# Substitutions in a nanobody against a putative flavoprotein

The target is a putative flavoprotein from Alphaproteobacteria.

Target sequence: MTEPKILVLAGSIRTGSYNAKLAALAVKELALADVHVTHVSLADYPMPLYDGDLEAASGPPETAKKLARMIGLHQGVFIASPEYNASVTPLLKNTVDWVSRVREEGAPPLAAYKGRVFALGAASPGTLGGYRSLMALRQVLELGCGATVLPEQVAVREAATAFDDAGGLADARTAATLRTVLARLVEAAHAFA

Starting nanobody, numbered sequentially along the chain: EVQLLESGGGEVQPGGSLRLSCAASGFSLRYFAMSWYRQAPGKQREWVSVIEFYGSTEYAESVKGRFTISRDNAKNTLYLQMSSLRAEDTAVYYCARRRLNRGLRPVYSWGQGTLVTVKP

Computed backbone of the complex, before any changes:
């Protein structure tokens, strides 16, 4: 049996993003558990806004194809999803949409989503911790893209004060929730490996 | 096919020691929480110990300080080192893989069990 590989990304590229901190913490926790983890930034995969006429003329952008191949190398994916207006960010939604259009020769539709398991987290300065972005992203991934999304998730509330100086979570309960989410992601990813 | 095969049971005098093994095949046990349970004659199966994905261990109060759970990831084998054995430790011992989903996927599998008998 092969070792499961976990991909981690945040749905924001802005400076000071709480979800970038959450993604970095997930990477640290997985690495400390001796799990193969890859951390990507969506800044390395710029894409135009999705446009059906653009797709018809030129197909998916090369960056969408590269990201789809990167996702395809992993059995589990952890996404730290910011909440914009009770939903996912435009950046993350656009990325998901373009990647869903990638059709490599010999691959089934939605291959970047159907062959692996996803786990979700959010961090927000609000009292809901980005919970509504997780609801929206779950719908996008499961219903729209046919992904397997784990029911376990973490929502980091009051994110402006939630991270300590070492980048960990100050609240022991929230930290334990994150560790549980990551453990279950690895278990599920092993089944796909 | 996933299998769990316990071994190492037998007869022992009170105060004695045994090491139980559980050989796993069909999956890599390092990525799961793994547990020992036991069932004494006429009693319900009871939890004994767990080793979690991150390596932490927990024990039932009745065995704390006397039993040690461990694993060897290279051999894909779970262990239970039992010491200071007592008559009440007499039982069939089972290893188990923690379920991925509590409601719809129970403990994935049980081994056949290995009998430990502590003479009175």
């Amino acid at each position: 049996m092969t070792e499961p590989k976990i991909l981690v990304l945040a749905g924001s590229i802005r400076t000071g993003s709480y979800n970038a901190k959450l993604a970095a913490l997930a990477v640290k926790e997985l690495a400390l558990a001796d799990v193969h983890v890859t951390h990507v930034s969506l800044a390395d995969y710029p894409m135009p806004l999705y446009d059906g006429d653009l797709e018809a003329a030129s197909g998916p952008p090369e960056t969408a194809k590269k990201l789809a191949r990167m996702i395809g190398l992993h059995q589990g994916v952890f996404i730290a999803s910011p909440e914009y207006n009770a939903s996912v960010t435009p950046l993350l939604k656009n990325t998901v949409d373009w990647v869903s259009r990638v059709r490599e020769e010999g691959a089934p539709p939605l291959a970047a989503y159907k062959g692996r398991v996803f786990a979700l987290g959010a961090a927000s300065p609000g009292t809901l911790g980005g919970y509504r972005s997780l609801m929206a992203l779950r719908q996008v991934l499961e219903l729209g893209c046919g992904a397997t999304v784990l029911p376990e998730q973490v929502a980091v509330r009051e994110a402006a004060t939630a991270f300590d100086d070492a980048g960990g979570l100050a609240d022991a309960r929230t930290a334990a929730t994150l560790r549980t989410v990551l453990a279950r992601l690895v278990e599920a990813a092993h089944a796909f490996a | 096919e996933v299998q769990l095969l316990e071994s190492g049971g037998g007869e022992v005098q009170p105060g004695g020691s045994l090491r139980l093994s559980c050989a796993a095949s069909g999956f890599s046990l390092r990525y799961f929480a793994m547990s020992w349970y036991r069932q004494a004659p006429g009693k319900q199966r009871e939890w004994v110990s767990v080793i979690e994905f991150y390596g932490s261990t927990e024990y039932a109060e009745s065995v704390k300080g006397r039993f040690t759970i461990s694993r060897d990831n290279a051999k894909n084998t779970l262990y239970l080192q039992m010491s200071s054995l007592r008559a009440e430790d007499t039982a069939v011992y089972y290893c188990a893989r923690r379920r991925l989903n509590r409601g719809l996927r129970p403990v994935y599998s049980w081994g056949q069990g290995t009998l430990v008998t502590v003479k009175p």

All structures and binding outcomes here are computed predictions, not measurements.

## Step 1: L100F

Binder Leu100, in CDR3, has no contacts to go by, since the starting design cannot be placed reliably on the target. What does a larger, aromatic side chain do here?

Result: Predicted binding is reduced, and the starting design remains the parent sequence. The variant also lacks a reliable pose, so contacts offer no explanation.

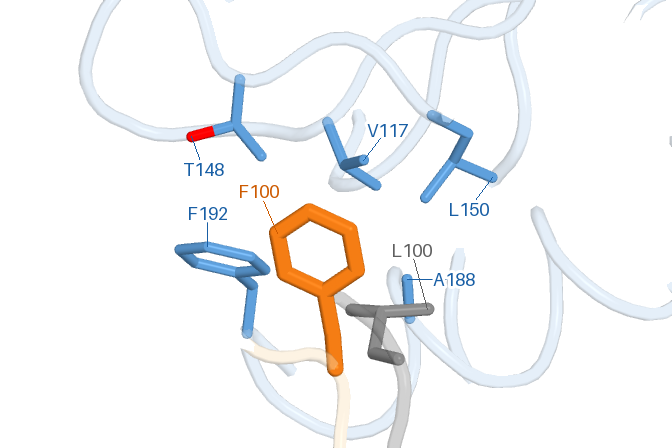
L100F near target Val117, Thr148, Leu150, Ala188 and Phe192, with the old side chain overlaid in gray, the new one orange and target residues blue. The close-ups each come from a single predicted structure, whose polar contacts are dashed; some don't hold up in repeat predictions, and the text doesn't count them.

## Step 2: S56D and V107Y

Binder Ser56 in CDR2 and Val107 in CDR3 likewise have no established partners. How does the design fare with an acid and an aromatic ring in their places?

Result: It ranks higher and becomes the parent sequence. The binder now adopts a defined pose, but neither new residue touches the target steadily, leaving the gain unexplained.

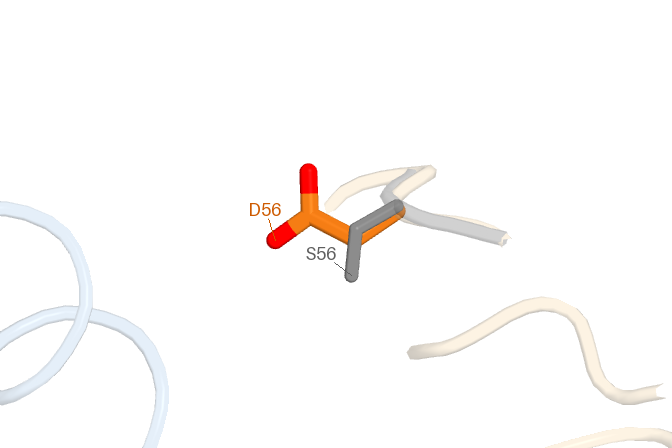
S56D, with no target residue close enough to be drawn.

## Step 3: R98D

Binder Arg98, in CDR3, forms a salt bridge with target Glu187 but also lies near the positive target Arg184. What follows from reversing its charge?

Result: The substitution is predicted to destabilize the complex severely, with no reliable pose, and is dropped. Aspartate probably turns attraction to Glu187 into repulsion, outweighing any relief near Arg184.

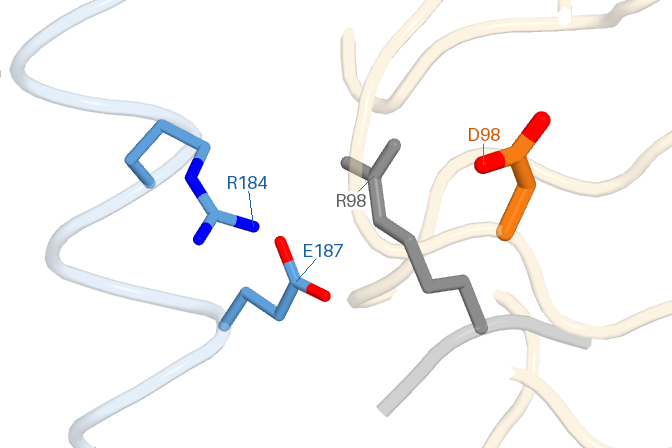
R98D beside target Arg184 and Glu187.

## Step 4: E52K and Y54R

In the binder's CDR2, Glu52 makes a salt bridge with target Arg184, and Tyr54 rests against target Ala33, Arg179 and Ala183. What if both become positive?

Result: Predicted binding is greatly reduced, and the parent sequence stands. No dependable pose emerges. The new charges plausibly repel the target arginines, though their separate effects are unknown.

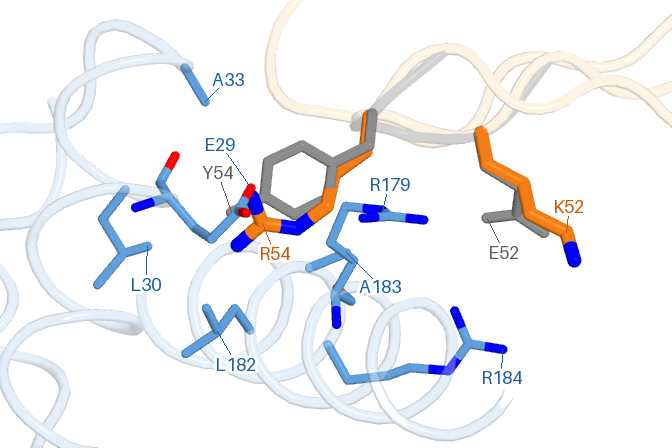
E52K and Y54R, overlaid on the parent's pose near target Ala33, Arg179, Ala183 and Arg184.

## Step 5: R99Y and L104F

In the binder's CDR3, Arg99 hydrogen-bonds to the backbone of target His190, while Leu104 lies against target Thr148 and Leu150. How do aromatic rings fare at both positions?

Result: The pair is predicted to be very damaging and is discarded. The pose becomes uncertain. The rings may fit poorly where more flexible chains sat, but either could be responsible.

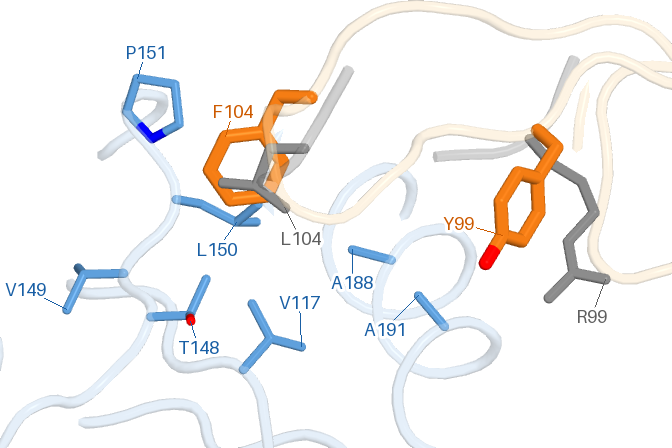
R99Y and L104F near target Thr148, Leu150, Ala188 and Ala191.

## Step 6: L100M

Binder Leu100 now sits against target Glu187 and Ala188. Does it matter if its branched side chain becomes an unbranched methionine?

Result: Predicted binding is essentially unchanged, and leucine stays. Methionine touches the same residues, suggesting that either aliphatic chain serves. Binder Arg99 loses its hydrogen bond to target His190 at little apparent cost.

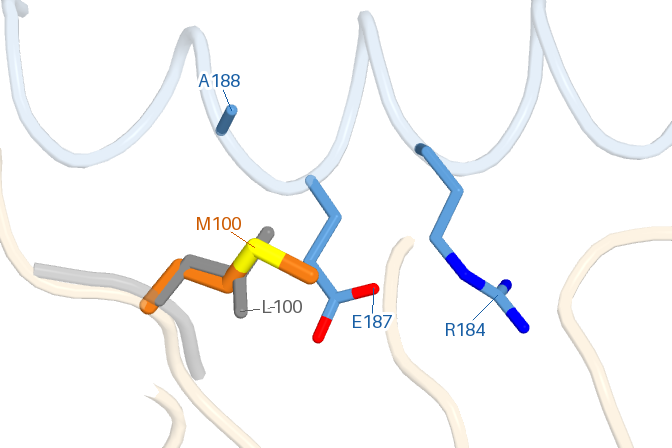
L100M with target Arg184, Glu187 and Ala188.

## Step 7: Y54F

Binder Tyr54 contacts Ala33, Arg179 and Ala183 on the target's helices. What is the effect of removing its hydroxyl?

Result: The substitution is predicted to boost binding and joins the parent sequence. Phe54 keeps those contacts and also reaches target Glu29 and Leu182. Elsewhere, binder Asp56 gains a salt bridge with target Arg179, and binder Tyr31 leaves target Val35. Broader packing of the ring may help, although the hydroxyl need not have been an obstacle in itself.

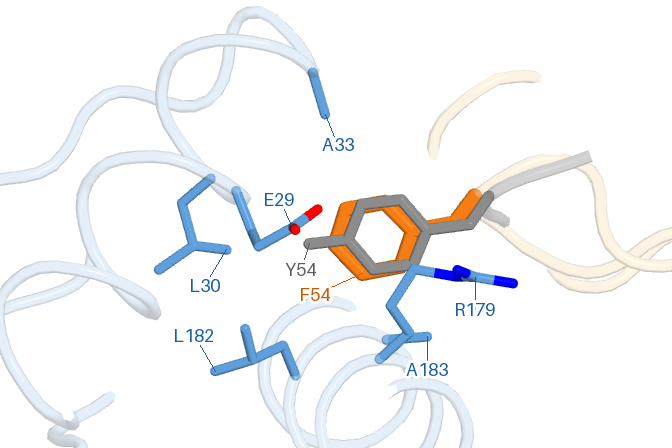
Y54F among target Glu29, Leu30, Ala33, Arg179, Leu182 and Ala183.

## Step 8: F53A and R102E

Binder Phe53, in CDR2, covers target Ala33, Val35, Ala183 and Val186. Binder Arg102, in CDR3, lies along target Ala191 and Phe192 and hydrogen-bonds to the Ala191 backbone. What happens when the first shrinks and the second reverses charge?

Result: The variant ranks lower and is not kept. Ala53 only grazes Ala183, while Glu102 retains the packing without the hydrogen bond. Either loss could contribute, and new contacts from binder Tyr31 to target Val35 and Val186 apparently do not compensate.

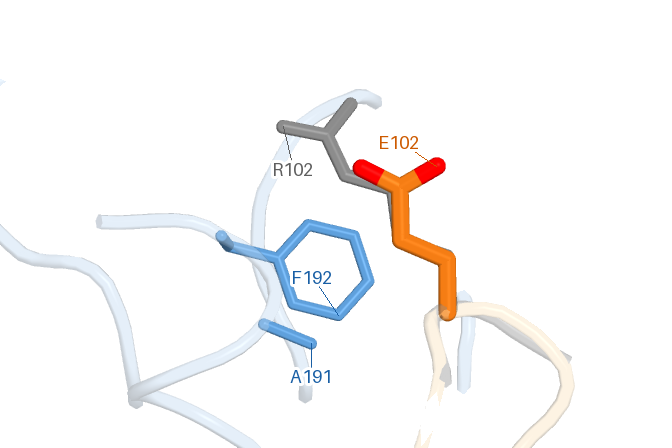
R102E beside target Ala191 and Phe192.

## Step 9: R102M

Here binder Arg102 changes alone. How does an uncharged chain of similar reach do against target Ala191 and Phe192?

Result: Methionine is predicted to diminish binding sharply, so arginine stays. Met102 retains only the Phe192 contact. Binder Arg30 loses its salt bridge with target Asp34, while binder Phe54 gains a backbone hydrogen bond to target Arg179. Both replacements at 102 forfeit the bond to Ala191, which suggests it matters but does not explain why this drop is larger.

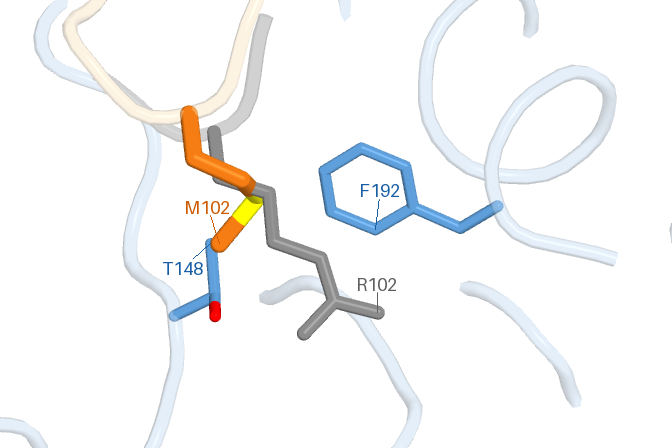
R102M near target Thr148 and Phe192, with the old binder overlaid on the new pose.

## Step 10: Y31L and R98S

Binder Tyr31, in CDR1, touches and hydrogen-bonds to target Glu3, and binder Arg98 pairs with target Glu187 near Arg184. What do leucine and serine make of these sites?

Result: The design ranks far lower and is set aside, without a credible pose. Neither replacement can reproduce its predecessor's polar interaction. Losing Arg98 is a plausible cause given step 3, but Y31L may contribute.

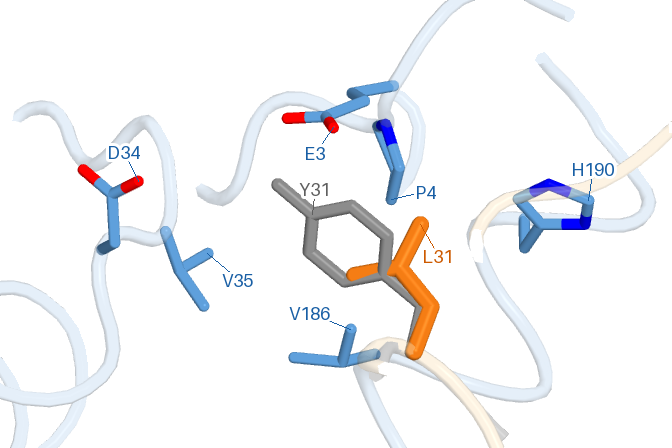
Y31L near target Glu3, Asp34, Val35, Val186 and His190.

## Step 11: R30K and D56Y

Binder Arg30, in CDR1, packs and forms a salt bridge with target Asp34, and hydrogen-bonds to the backbone of target Ala33. Binder Asp56 pairs with target Arg179. How do lysine and tyrosine compare?

Result: Predicted binding is reduced, and neither is adopted. Lys30 preserves only the salt bridge, Tyr56 finds no lasting partner, and binder Arg99 loses its bond to target His190. These contacts do not single out a cause.

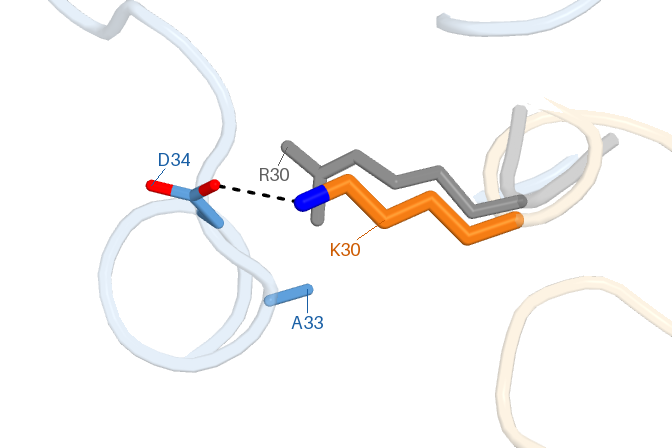
R30K beside target Ala33 and Asp34.

## Step 12: F53W and L104W

Binder Phe53 occupies the nonpolar patch of target Ala33, Val35, Ala183 and Val186, and binder Leu104 meets target Thr148 and Leu150. What does tryptophan bring to each?

Result: Together they are predicted to destabilize the complex greatly, and the parent sequence is retained. The binder can no longer be placed with confidence. The bulky indole may exceed the room at one or both sites.

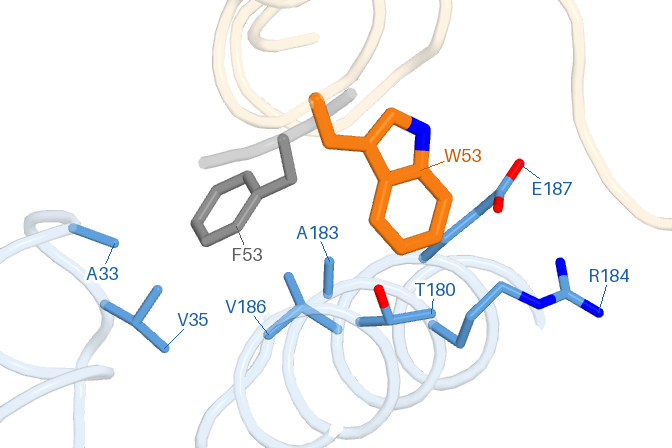
F53W near target Ala33, Val35, Ala183 and Val186.

## Step 13: R30N and L104I

Binder Arg30, which engages target Ala33 and Asp34, becomes a short neutral amide. Binder Leu104, against target Thr148 and Leu150, becomes its isomer. How does the complex respond?

Result: Predicted binding is strongly reduced, the pose is unresolved, and both substitutions are dropped. Asparagine cannot form the salt bridge, and isoleucine's branching near the backbone might disturb packing. Either could account for the decline.

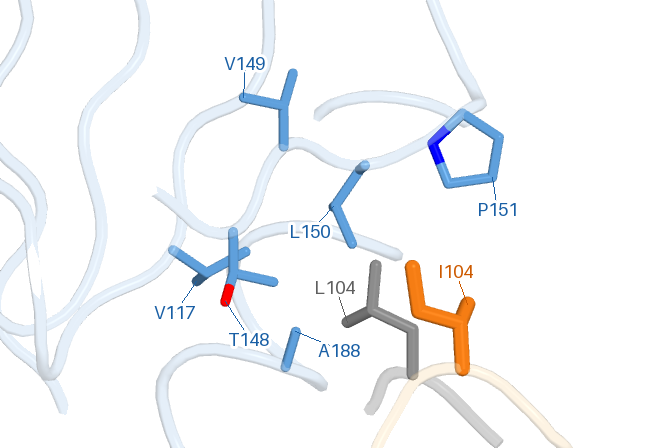
L104I near target Val117, Thr148, Leu150 and Pro151.

## Step 14: R30E and L104Q

The same binder positions change again. What comes of an acid facing target Asp34 and a polar amide facing target Thr148 and Leu150?

Result: This combination is predicted to be highly damaging and is rejected. No trustworthy pose remains. Glu30 probably repels Asp34, and glutamine may suit the largely nonpolar contact poorly, but neither effect is isolated.

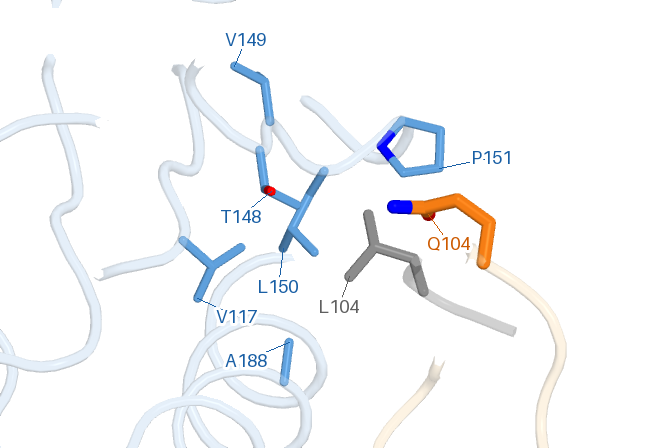
L104Q, overlaid on the parent's pose near target Val117, Thr148, Leu150 and Pro151.

## Step 15: F53M and N101D

Binder Phe53 contacts target Ala33, Val35, Ala183 and Val186, whereas binder Asn101, in CDR3, just brushes target Ala191. What happens with a flexible methionine and an acid in their places?

Result: Predicted binding is greatly improved, and both enter the parent sequence. Met53 rests on Ala183 and Val186, and Asp101 still only skims Ala191. Binder Tyr31 gains contact with Val35 and Val186, while binder Arg99 loses its bond to target His190.

Methionine may make room for Tyr31, as alanine seemed to, while preserving packing that alanine could not. The new charge at 101 could also matter, so the credit belongs to the pair.

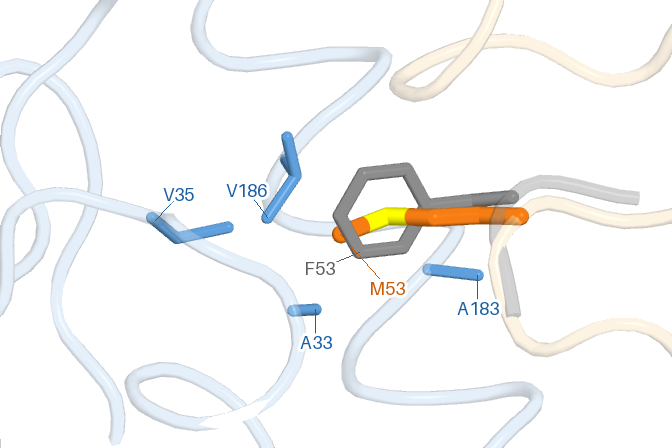
F53M with target Ala33, Val35, Ala183 and Val186.

## Step 16: D56S

Binder Asp56 forms a salt bridge with target Arg179. What does restoring the original serine do?

Result: The reversion is predicted to be tolerated, with no clear gain, so Asp56 stays. Ser56 makes no persistent contact, implying that this salt bridge adds little here, perhaps because water competes for the charges.

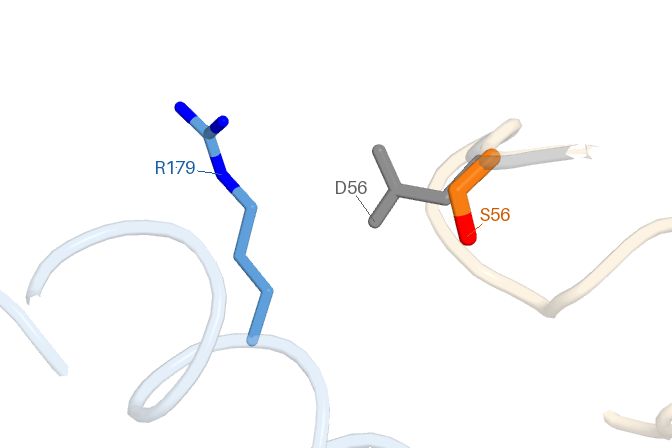
D56S beside target Arg179.

## Step 17: F54Y and D56S

Binder Phe54 nestles among target Glu29, Ala33, Arg179, Leu182 and Ala183. What if its hydroxyl returns while binder Asp56, the partner of Arg179, again becomes serine?

Result: Predicted binding is about the same, and the parent sequence holds. Tyr54 keeps the packing and hydrogen-bonds to the Glu29 backbone, while Ser56 has no stable partner. Binder Arg30 and Met53 gain packing against target Asp34 and Val35, respectively. Either ring seems to fit, so phenylalanine's earlier advantage may depend on the surrounding sequence.

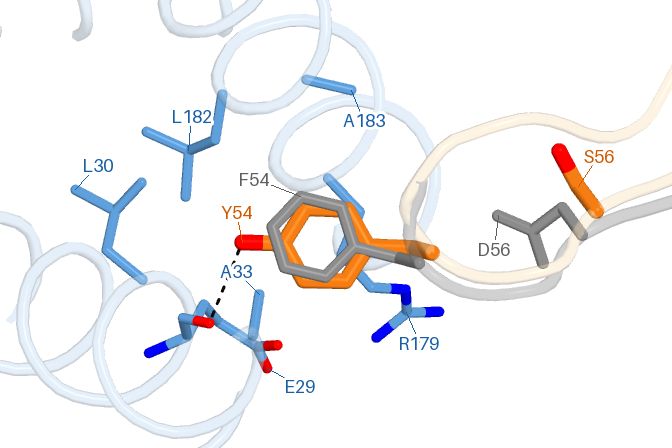
F54Y and D56S with target Glu29, Ala33, Arg179, Leu182 and Ala183.

## Step 18: F54D and R102V

Binder Phe54, packed beside target Arg179 and Leu182, becomes a small acid. Binder Arg102, against target Ala191 and Phe192, becomes a short nonpolar residue. Where does this leave the design?

Result: It ranks far lower, has no convincing pose and is discarded. Aspartate probably cannot replace the ring's packing, and valine's side chain cannot hydrogen-bond to Ala191. Their shares of the loss are unknown.

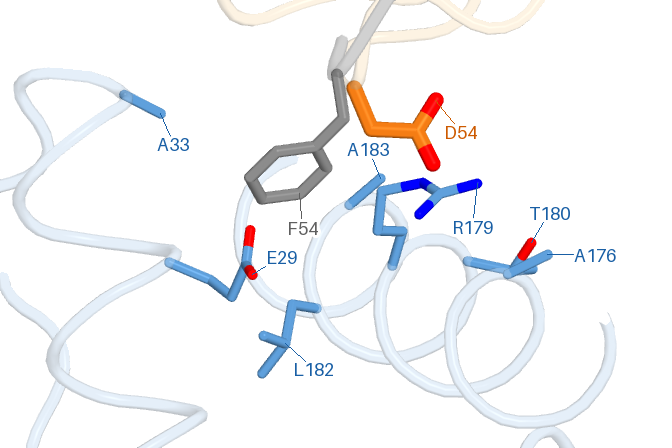
F54D, overlaid on the parent's pose near target Glu29, Ala33, Arg179, Leu182 and Ala183.

## The design with F53M, Y54F, S56D, N101D and V107Y

The best design is the one from step 15, with predicted binding far improved over the start.

Final sequence: EVQLLESGGGEVQPGGSLRLSCAASGFSLRYFAMSWYRQAPGKQREWVSVIEMFGDTEYAESVKGRFTISRDNAKNTLYLQMSSLRAEDTAVYYCARRRLDRGLRPYYSWGQGTLVTVKP

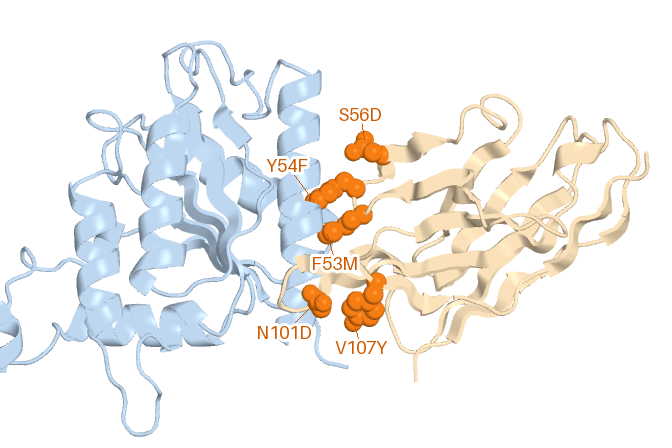
The final complex, with the target pale blue, the binder pale orange and side chains that differ from the start as orange spheres.

## What this target wants from a binder

The predictions favor nonpolar side chains of suitable size against the target's helices. Binder position 54 suits an aromatic ring near target Ala33, Leu182 and Ala183. The best design has methionine at 53, introduced together with Asp101, and its Tyr31 lies across target Val35, Val186 and His190. Leucine or methionine serves at binder position 100. Binder Leu104 covers target Thr148 and Leu150, and every variant replacing it ranks far lower, though each carries another substitution.

Around this packing, the predictions favor complementary charges: binder Arg30 with target Asp34, binder Glu52 with target Arg184, and binder Arg98 with target Glu187. Binder Arg102 adds a hydrogen bond to the backbone of target Ala191. The evidence is most direct for Arg98 and Arg102, each changed alone. By contrast, the binder's Asp56 salt bridge and Arg99 hydrogen bond appear dispensable.

The predictions disfavor reversing those complementary charges, putting a charge at 54, and using alanine or tryptophan at 53, although most of these warnings rest on paired substitutions.